# Fitting an antibody to a focadhesin-like protein

A binding site that mixes charged groups, aromatic rings and exposed backbone poses a chemical problem. Covering nonpolar surface is favourable, but any polar group pulled out of water needs a new partner. Which side chains strike that balance here?

The target is a focadhesin-like protein from birds (Neognathae), possibly a single domain of it, and the binder is an antibody Fv. All structures and binding outcomes here are predictions, with no experiment behind them.

Target sequence: MLGSMPKLRAITLRLMTSLWERQDRIYPELQKYLVMSDTPSLSVDKDAQWEKLIAKAACIRDICRKRPYQHGADMLAAISQVLNECTKPDQASPAAIVLEGLRALCEAEVVSI

Starting antibody: VH: EVQLVESGGGLVQPGGSLRLSCAASGFTFSDYWMSWVRQAPGKGPEWVANITRSGKIKHYVDSVKGRFTISRDNAKNSLYLQMNSLRAEDTAVYYCARINILNRYFGYWGQGTLVTVSS VL: DIQMTQSPSSLSASVGDRVTVTCRASEFIYKYLNWYQQKPGKAPKVLIYAADKLQSGVPSRFSGSGSGTDFTLTISSLQPEDFATYYCQQGSGEPWTFGQGTKLEIK

A model of the two together, with the target as the first chain:
């Protein structure tokens, strides 16, 4: 149900990210929302889908910045998934946001190159 | 084959200093985070310090902050631990260890060097 | 700090026995739990990482399970070379901490 409501999922991701920042034990539940497959919507709302992708990208970036050593490896797959889903121009794009996450992993030396 | 060889341990009085060295071979030293892990007699291991590939980022257990300094020289394939203001509770075997940072474990360990802090 | 409590502290068993050692974390650590073997006079050697993944070169009689706070190392059929002390270690939060060990002795 949540996967078919992209605006609600975007709000939920932002709330779960904020809760996670206070308690890392929330990470497994947050990860479930991050990797949840899209469910076909009864109505297609391109702006809500974009808002969901932005929220996901921001969550990934925040995890990479705050917990690069604990969760950085898990985020590599999530970064790749977001980059593969980006089909629109890069103005305030999810691609730029997840690349900020990858940069944080490189600066923490979790990944090389 | 991966080899890590520690040296520099010995007997020292409280308040004294020692410098531990670890010579690394059999792998590209600069590709790996490195660590010092110590083990007091009859106790489990205790993480002491980590250092990133470049040496720019260092982490310490609270009990040694301000007293111990981890460093590395990638040109010499060497890891170091400068230990100042030593205390009796620092008595342990000190291991040089190679970190698997993605899975957060100590994949290879040296044979260790004994540090005894005793009056 | 995340405290790691191992049980039992020591265990006597015979060659061929199935042995189970447990480790409990004071906080949720998801699957960031590693197992090490240490023989007298030697450094620890990693057996299992990420709770259940076998390190290269480690015999398949070793296995790990668990998630969250409760973890288990199992040796399916003890061999003479398996008598050692076993440690768990969490990699979830700094400082990375070890259990106090389980000494596995020959019966």
């Amino acid at each position: 149900m949540l996967g078919s409501m992209p605006k609600l999922r975007a709000i939920t991701l932002r709330l779960m990210t904020s809760l996670w920042e206070r308690q890392d034990r929330i990470y497994p539940e947050l990860q479930k929302y991050l990797v949840m497959s899209d469910t076909p919507s009864l109505s297609v709302d391109k702006d809500a889908q974009w808002e969901k992708l932005i929220a996901k990208a921001a969550c990934i970036r925040d995890i990479c910045r705050k917990r690069p050593y604990q969760h950085g490896a898990d985020m590599l797959a999530a970064i790749s998934q977001v980059l593969n889903e980006c089909t629109k121009p890069d103005q305030a794009s999810p691609a730029a946001i997840v690349l900020e996450g990858l940069r944080a992993l490189c600066e923490a030396e979790v990944v090389s190159i | 084959e991966v080899q890590l060889v520690e040296s520099g341990g010995g007997l020292v009085q409280p308040g004294g200093s020692l410098r531990l060295s670890c010579a690394a071979s059999g792998f590209t030293f600069s590709d790996y985070w490195m660590s010092w892990v110590r083990q007091a007699p009859g106790k489990g291991p205790e993480w002491v310090a980590n250092i990133t590939r470049s040496g720019k980022i260092k982490h310490y257990v609270d009990s040694v902050k301000g007293r111990f300094t981890i460093s590395r020289d990638n040109a010499k394939n060497s890891l170091y631990l400068q230990m100042n203001s030593l205390r009796a509770e620092d008595t342990a075997v000190y291991y040089c260890a190679r970190i698997n940072i993605l899975n957060r474990y100590f994949g290879y360990w040296g044979q260790g060097t004994l540090v005894t802090v005793s009056s | 700090d995340i405290q790691m409590t191992q049980s039992p502290s020591s265990l006597s068993a015979s060659v061929g026995d199935r042995v189970t050692v447990t480790c409990r974390a004071s906080e949720f650590i998801y699957k960031y739990l590693n197992w090490y073997q240490q023989k007298p006079g030697k450094a620890p050697k990693v057996l299992i990482y990420a709770a259940d993944k076998l390190q290269s070169g480690v015999p398949s009689r070793f296995s790990g399970s668990g998630s969250g706070t409760d973890f288990t190392l199992t040796i399916s059929s003890l061999q003479p070379e398996d008598f050692a002390t076993y440690y768990c270690q969490q990699g979830s939060g700094e400082p990375w901490t070890f259990g106090q060990g389980t000494k596995l002795e020959i019966k």

Residues are numbered sequentially along each chain, not by an antibody convention, and antibody residues are marked heavy or light. The site on the target includes helical stretches around D24–P28 and Y69–L76, and a helix that runs through A108 into a loop at E109–S112. Each mutant is made from the baseline, the best design so far, and compared with it.

## CDR-H2 and the target's loop

Heavy S54 hydrogen-bonds to target E109 through both its backbone and its side chain. What binding outcome is expected for heavy S54→M?

Binding is likely to be severely impaired, so the baseline stays. The mutant has no reliable modelled pose, which leaves no new contacts to read. Methionine is longer than serine and has no hydroxyl, so it may both crowd the glutamate and deprive it of a partner.

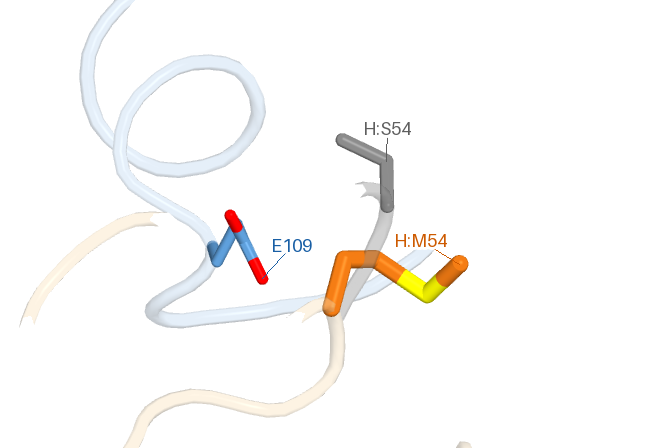
Heavy S54→M beside target E109, with the old side chain in gray, the new one in orange and the target in blue. Dashes in these pictures mark polar contacts in a single prediction; only those that persist from model to model count as bonds in the text.

Next door, heavy R53 lies against target E109, bonds to it through its own backbone, and reaches the backbone of target E109 and V110. Does heavy R53→W help, hurt or make no difference?

It is predicted to help, and this mutant becomes the baseline. Tryptophan keeps the backbone bond, also hydrogen-bonds to E109 itself, and spreads across target E109, V110, V111 and S112. Its broad ring plausibly suits the valines of this loop, at least in the antibody as it now stands.

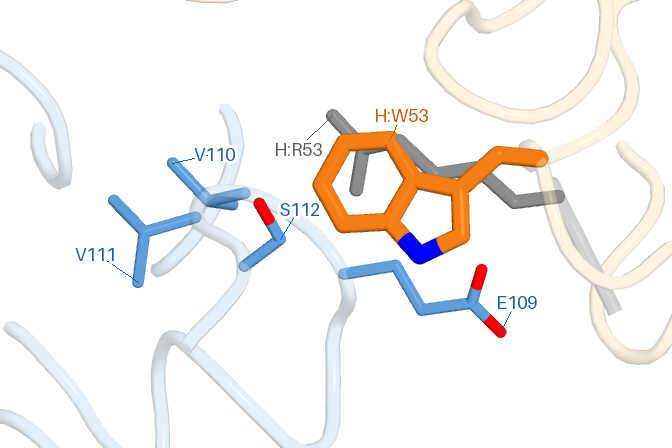
Heavy R53→W with target E109, V110, V111 and S112.

## The helix around target Q70

In this baseline, heavy R104 of CDR-H3 only grazes target Y69 and Q70. How would you describe the impact of heavy R104→K on binding?

Strongly positive, most likely, and the mutation is carried forward. Lysine settles against target Q70 and hydrogen-bonds to its backbone, while light S92 gains a bond to Q70 too. Both arginine and lysine are positively charged, so the difference probably lies in shape: a compact amine may reach the backbone carbonyl more easily than a wide guanidinium group.

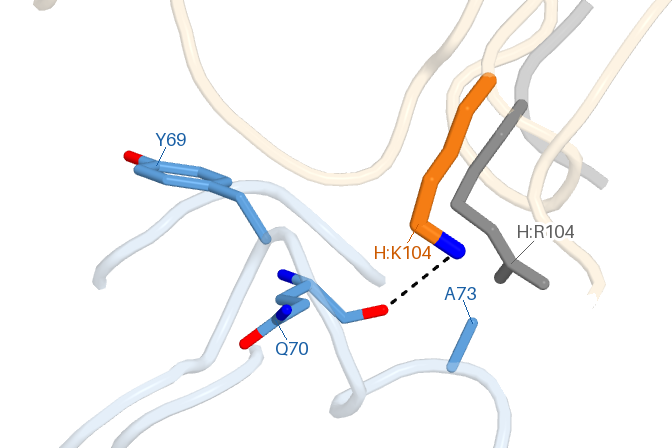
Heavy R104→K with target Y69, Q70 and A73.

Light Y32, in CDR-L1, rests on target Q70 and H71 and hydrogen-bonds to the Q70 backbone and to H71. Might light Y32→L be expected to bind more poorly?

Yes, much poorer binding is expected, and tyrosine stays. Leucine makes only glancing contact with target Q70. Heavy K104 now leans on target Y69, but both it and light S92 lose their bonds to Q70. A shorter side chain with no hydrogen-bond donor seems unable to support this polar cluster.

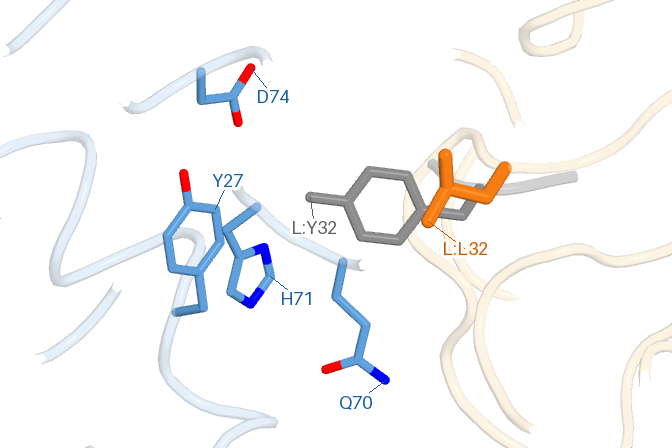
Light Y32→L with target Y27, Q70, H71 and D74.

## The heavy chain around target E109

Heavy T52 touches target E109 and hydrogen-bonds to it. If we swap in heavy T52→S, does the antibody hold the target any differently?

Not really; the predicted hold is about the same, and the baseline keeps threonine. Serine preserves both the contact and the bond, while heavy I57 picks up target E109 and heavy I101 picks up target V110. The shared hydroxyl appears to do the work, with threonine's methyl group adding little.

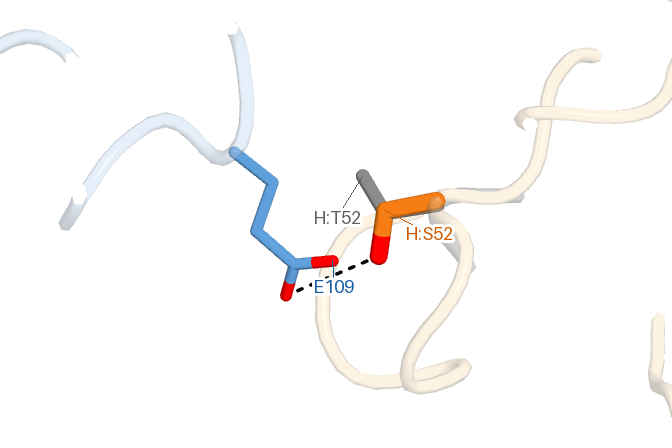
Heavy T52→S beside target E109.

Heavy W53 covers target E109 through S112 and hydrogen-bonds to E109. With heavy K104 now in place, would the reversion heavy W53→R be considered affinity-maturing?

No, predicted affinity stays about flat, and tryptophan is retained. Arginine again bonds to the backbone of target E109 and V110, and now also lies against V111 and S112. CDR-H3 gains contacts as well: heavy I101 with target V110, heavy L102 through a backbone bond with target A73, and heavy K104 through a bond to Q70 itself.

Tryptophan's earlier advantage therefore does not show in this background. Either large side chain may be able to cover the loop, depending on the rest of the interface.

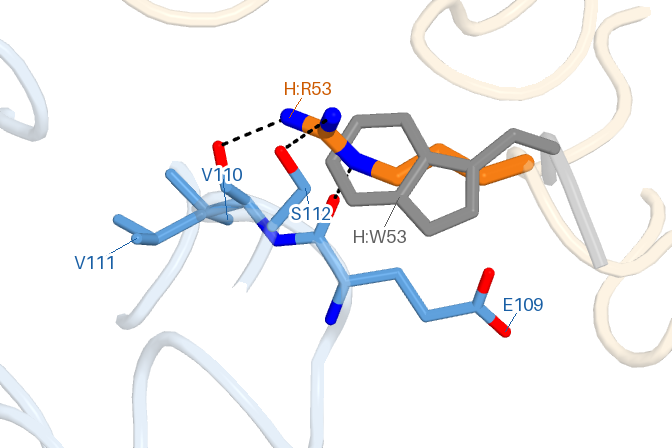
Heavy W53→R with target E109, V110, V111 and S112.

Heavy W33, in CDR-H1, sits against target Y69 and E109 and hydrogen-bonds to the E109 backbone. What should we expect from heavy W33→K?

Binding is likely to fall far below the baseline, so the mutation is dropped. Lysine only brushes target Y69 and forms no salt bridge with E109, although heavy I57 gains contact with that glutamate. Tryptophan's rigid ring probably matters because it spans two parts of the site while presenting its NH to the backbone. A nearby opposite charge does not guarantee a useful pair.

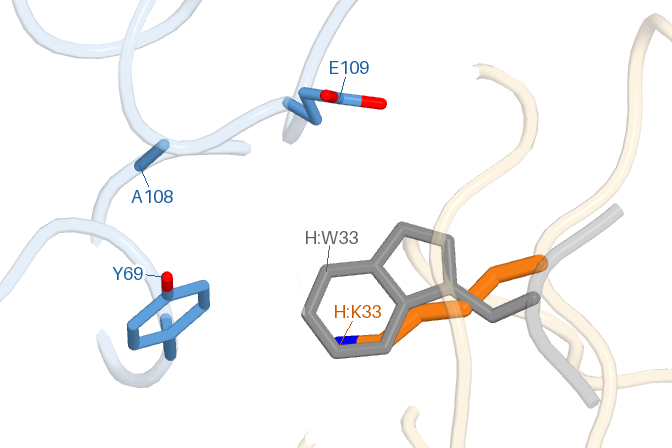
Heavy W33→K with target Y69, A108 and E109.

## Around target A73, H71 and A108

Heavy L102, in CDR-H3, rests on target A73. Is heavy L102→F helpful, harmful or neutral?

Neutral, by prediction, and leucine stays. Phenylalanine keeps target A73 and extends to L76 and V111. There seems to be room for a larger hydrophobic group, but the contacts do not explain why the added coverage brings no gain.

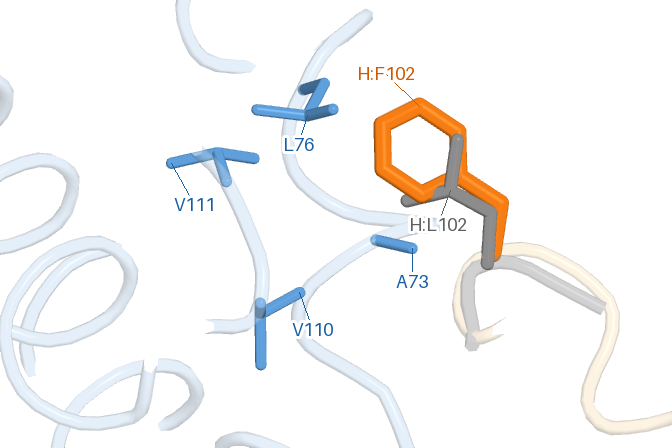
Heavy L102→F with target A73, L76, V110 and V111.

Light Y32 still lies against target Q70 and H71, bonded to the backbone of the first and the side chain of the second. What impact would light Y32→R have on binding?

Negligible, most likely, so the baseline is unchanged. Arginine reproduces those hydrogen bonds and adds a salt bridge to target D74, but lacks the ring's packing. Elsewhere, heavy L102 leaves target A73, light F28 leaves target R25, and light S92 loses its bond to Q70. Gains and losses may cancel. Set beside leucine, this suggests that the position needs reach and a hydrogen-bond donor more than it needs hydrophobicity.

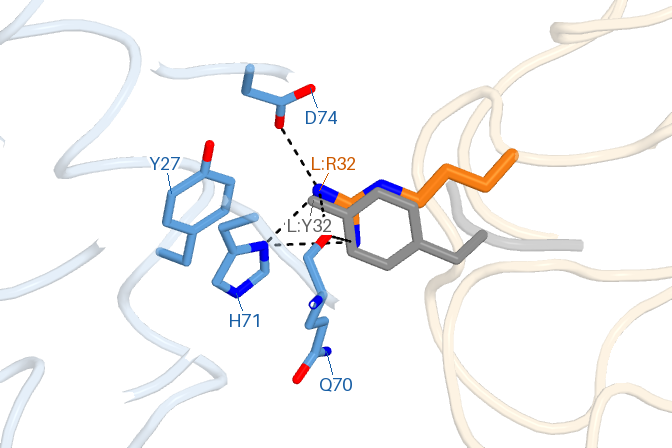
Light Y32→R with target Y27, Q70, H71 and D74.

Heavy I57, in CDR-H2, touches target A108. Should heavy I57→V be expected to weaken binding?

No; modelled binding is similar, and isoleucine is kept. The shorter valine has no lasting contact with the target. Meanwhile heavy I101 meets target V110, heavy L102 forms a backbone bond with target A73, and heavy K104 bonds to Q70 itself. The A108 contact may be minor, or these gains may offset its loss.

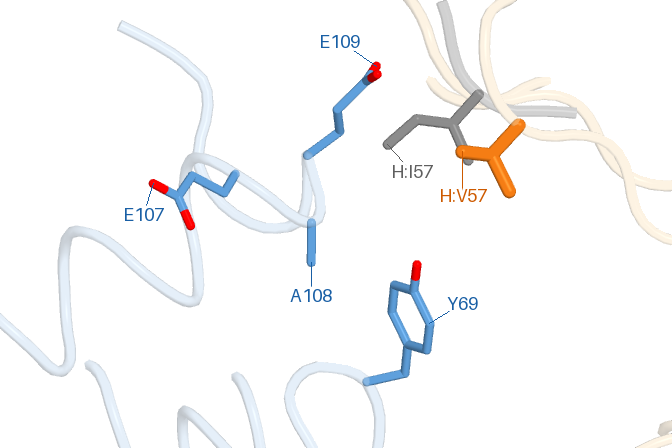
Heavy I57→V with target Y69, E107, A108 and E109.

## The light-chain loops

Light S92, in CDR-L3, hydrogen-bonds to target Q70. Does light S92→N change the antibody's hold?

Yes, it is predicted to lose some hold, and serine stays. Asparagine keeps the bond and adds packing against Q70. Heavy K104 also gains a bond to the target Y69 backbone, and light Y30 meets target H71. However, light Y32 loses both its bond and its packing with H71, and light F28 leaves target R25. The larger side chain may improve its own contact at the expense of its neighbours.

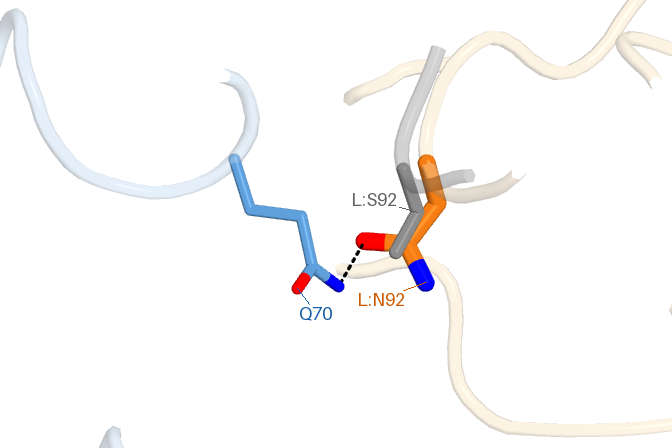
Light S92→N beside target Q70.

Light F28, in CDR-L1, lies across target D24, R25 and P28. Would light F28→N mature affinity?

No, it is expected to erode affinity and is not kept. Asparagine barely reaches target P28. Light Y32 trades its bonds to the Q70 backbone and H71 for one to target D74, light Y30 gains target H71, and heavy L102 loses target A73. Phenylalanine probably offers a flat surface for the proline ring and neighbouring side chains, which may help keep CDR-L1 in position.

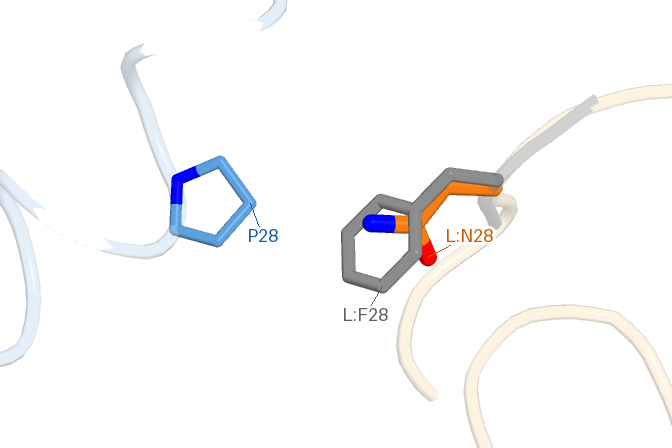
Light F28→N near target P28, with the old antibody laid onto the new pose.

Light Y32 combines packing on target Q70 and H71 with hydrogen bonds to both. How is light Y32→F, which removes only the hydroxyl, expected to compare with the baseline?

Binding is likely to be greatly impaired, so tyrosine remains. Phenylalanine still touches target Q70 but loses the hydrogen bonds and the H71 contact. Heavy K104 gains packing and a backbone bond with target Y69, apparently too little to compensate. The substitutions here agree: tyrosine and arginine can donate hydrogen bonds and are tolerated, whereas leucine and phenylalanine cannot and fare badly.

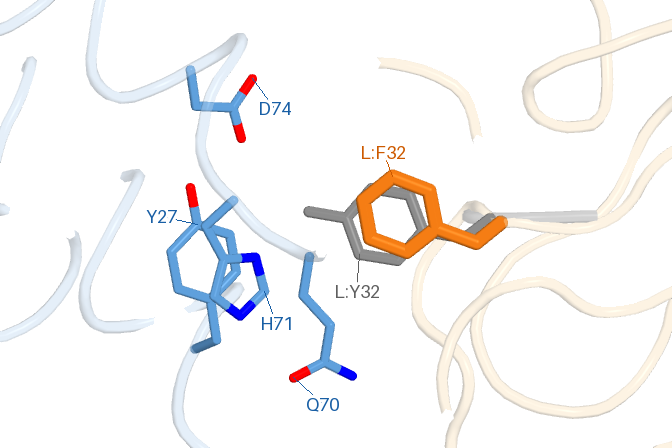
Light Y32→F with target Y27, Q70, H71 and D74.

## CDR-L3 and CDR-H3

Light P95, in CDR-L3, has no steady contact with the target. Does light P95→V help, hurt or leave binding unchanged?

The prediction is that it helps, and the mutant becomes the baseline. Valine makes no steady contact either, but its surroundings change. Light E94 now rests on target Y69, light Y30 meets target H71, and heavy K104 bonds to the Y69 backbone. Heavy L102 gives up target A73, and light S92 its bond to Q70. The effect looks indirect: removing proline's backbone constraint may let CDR-L3 settle differently.

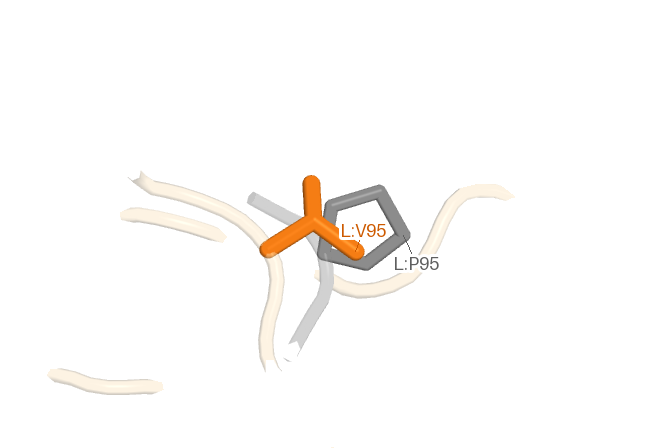
Light P95→V, with no target residue close enough to be drawn.

Heavy K104 now hydrogen-bonds to the backbone of target Y69 and Q70. How would heavy K104→M affect binding?

Negatively, most likely, and lysine is retained. Methionine only skims those residues. Heavy L102 regains target A73, but light Y30 loses target H71 and light E94 loses target Y69. Methionine is similarly slender but has no amine. Together with the arginine comparison, this suggests that the position needs a donor that also fits against the backbone carbonyls.

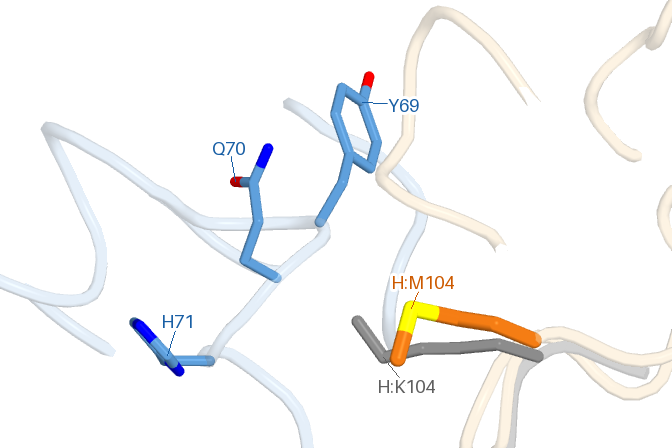
Heavy K104→M with target Y69, Q70 and H71.

In this baseline, light S92 makes only slight contact with target Y69 and Q70. Might light S92→L bind more poorly?

Yes, poorer binding is expected, and serine stays. Leucine packs against target Q70, and light Y30 gains bonds to the side chain and backbone of target D24. Yet light F28 loses D24, and light Y32 again loses its bond and packing with target H71. Polar asparagine and nonpolar leucine cause the same loss at H71, so size is the likely problem.

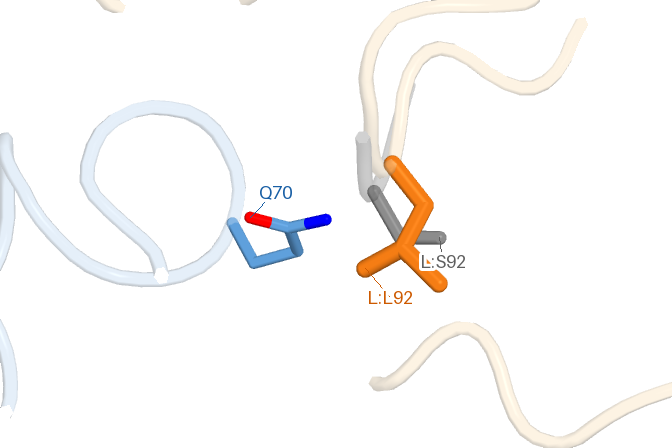
Light S92→L beside target Q70.

## The assembled interface

The best design carries heavy R53→W, heavy R104→K and light P95→V. It is predicted to bind far better than the starting antibody, and its interface is modelled with confidence.

Final antibody: VH: EVQLVESGGGLVQPGGSLRLSCAASGFTFSDYWMSWVRQAPGKGPEWVANITWSGKIKHYVDSVKGRFTISRDNAKNSLYLQMNSLRAEDTAVYYCARINILNKYFGYWGQGTLVTVSS VL: DIQMTQSPSSLSASVGDRVTVTCRASEFIYKYLNWYQQKPGKAPKVLIYAADKLQSGVPSRFSGSGSGTDFTLTISSLQPEDFATYYCQQGSGEVWTFGQGTKLEIK

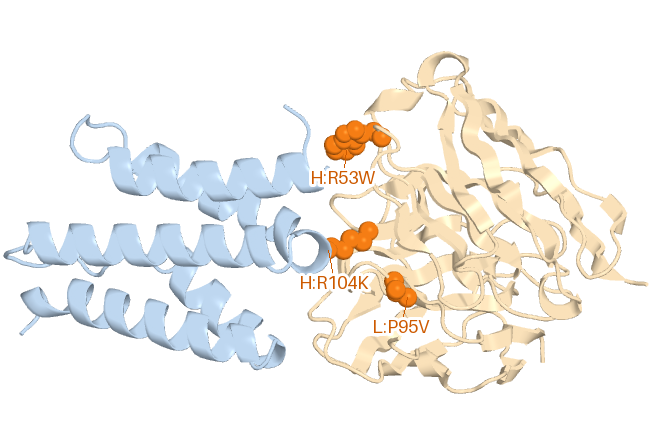
The whole final complex, with the target in pale blue, the antibody in pale orange and the side chains that differ from the start as orange spheres.

## What this target wants from a binder

Around target E109, the predictions favour tryptophan at heavy 33, spanning to target Y69, and small hydroxyl-bearing residues at heavy 52 and 54. Threonine or serine serves at heavy 52. Heavy 53 takes a large side chain along the target's loop, with tryptophan ahead of arginine in one background and level in another.

Around target Y69–H71, they favour well-placed hydrogen-bond donors: lysine at heavy 104, and tyrosine or arginine at light 32. Phenylalanine at light 28 suits the target's D24–P28 patch. In CDR-L3, a small serine is preferred at light 92, and valine over proline at light 95. Heavy 57 and 102 tolerate the conservative hydrophobic swaps tried.

The predictions argue against methionine at heavy 54 or 104, lysine at heavy 33, nonpolar residues at light 32, asparagine at light 28 and added bulk at light 92. Extra contact alone is a poor guide, especially when it costs a neighbour its hydrogen bonds.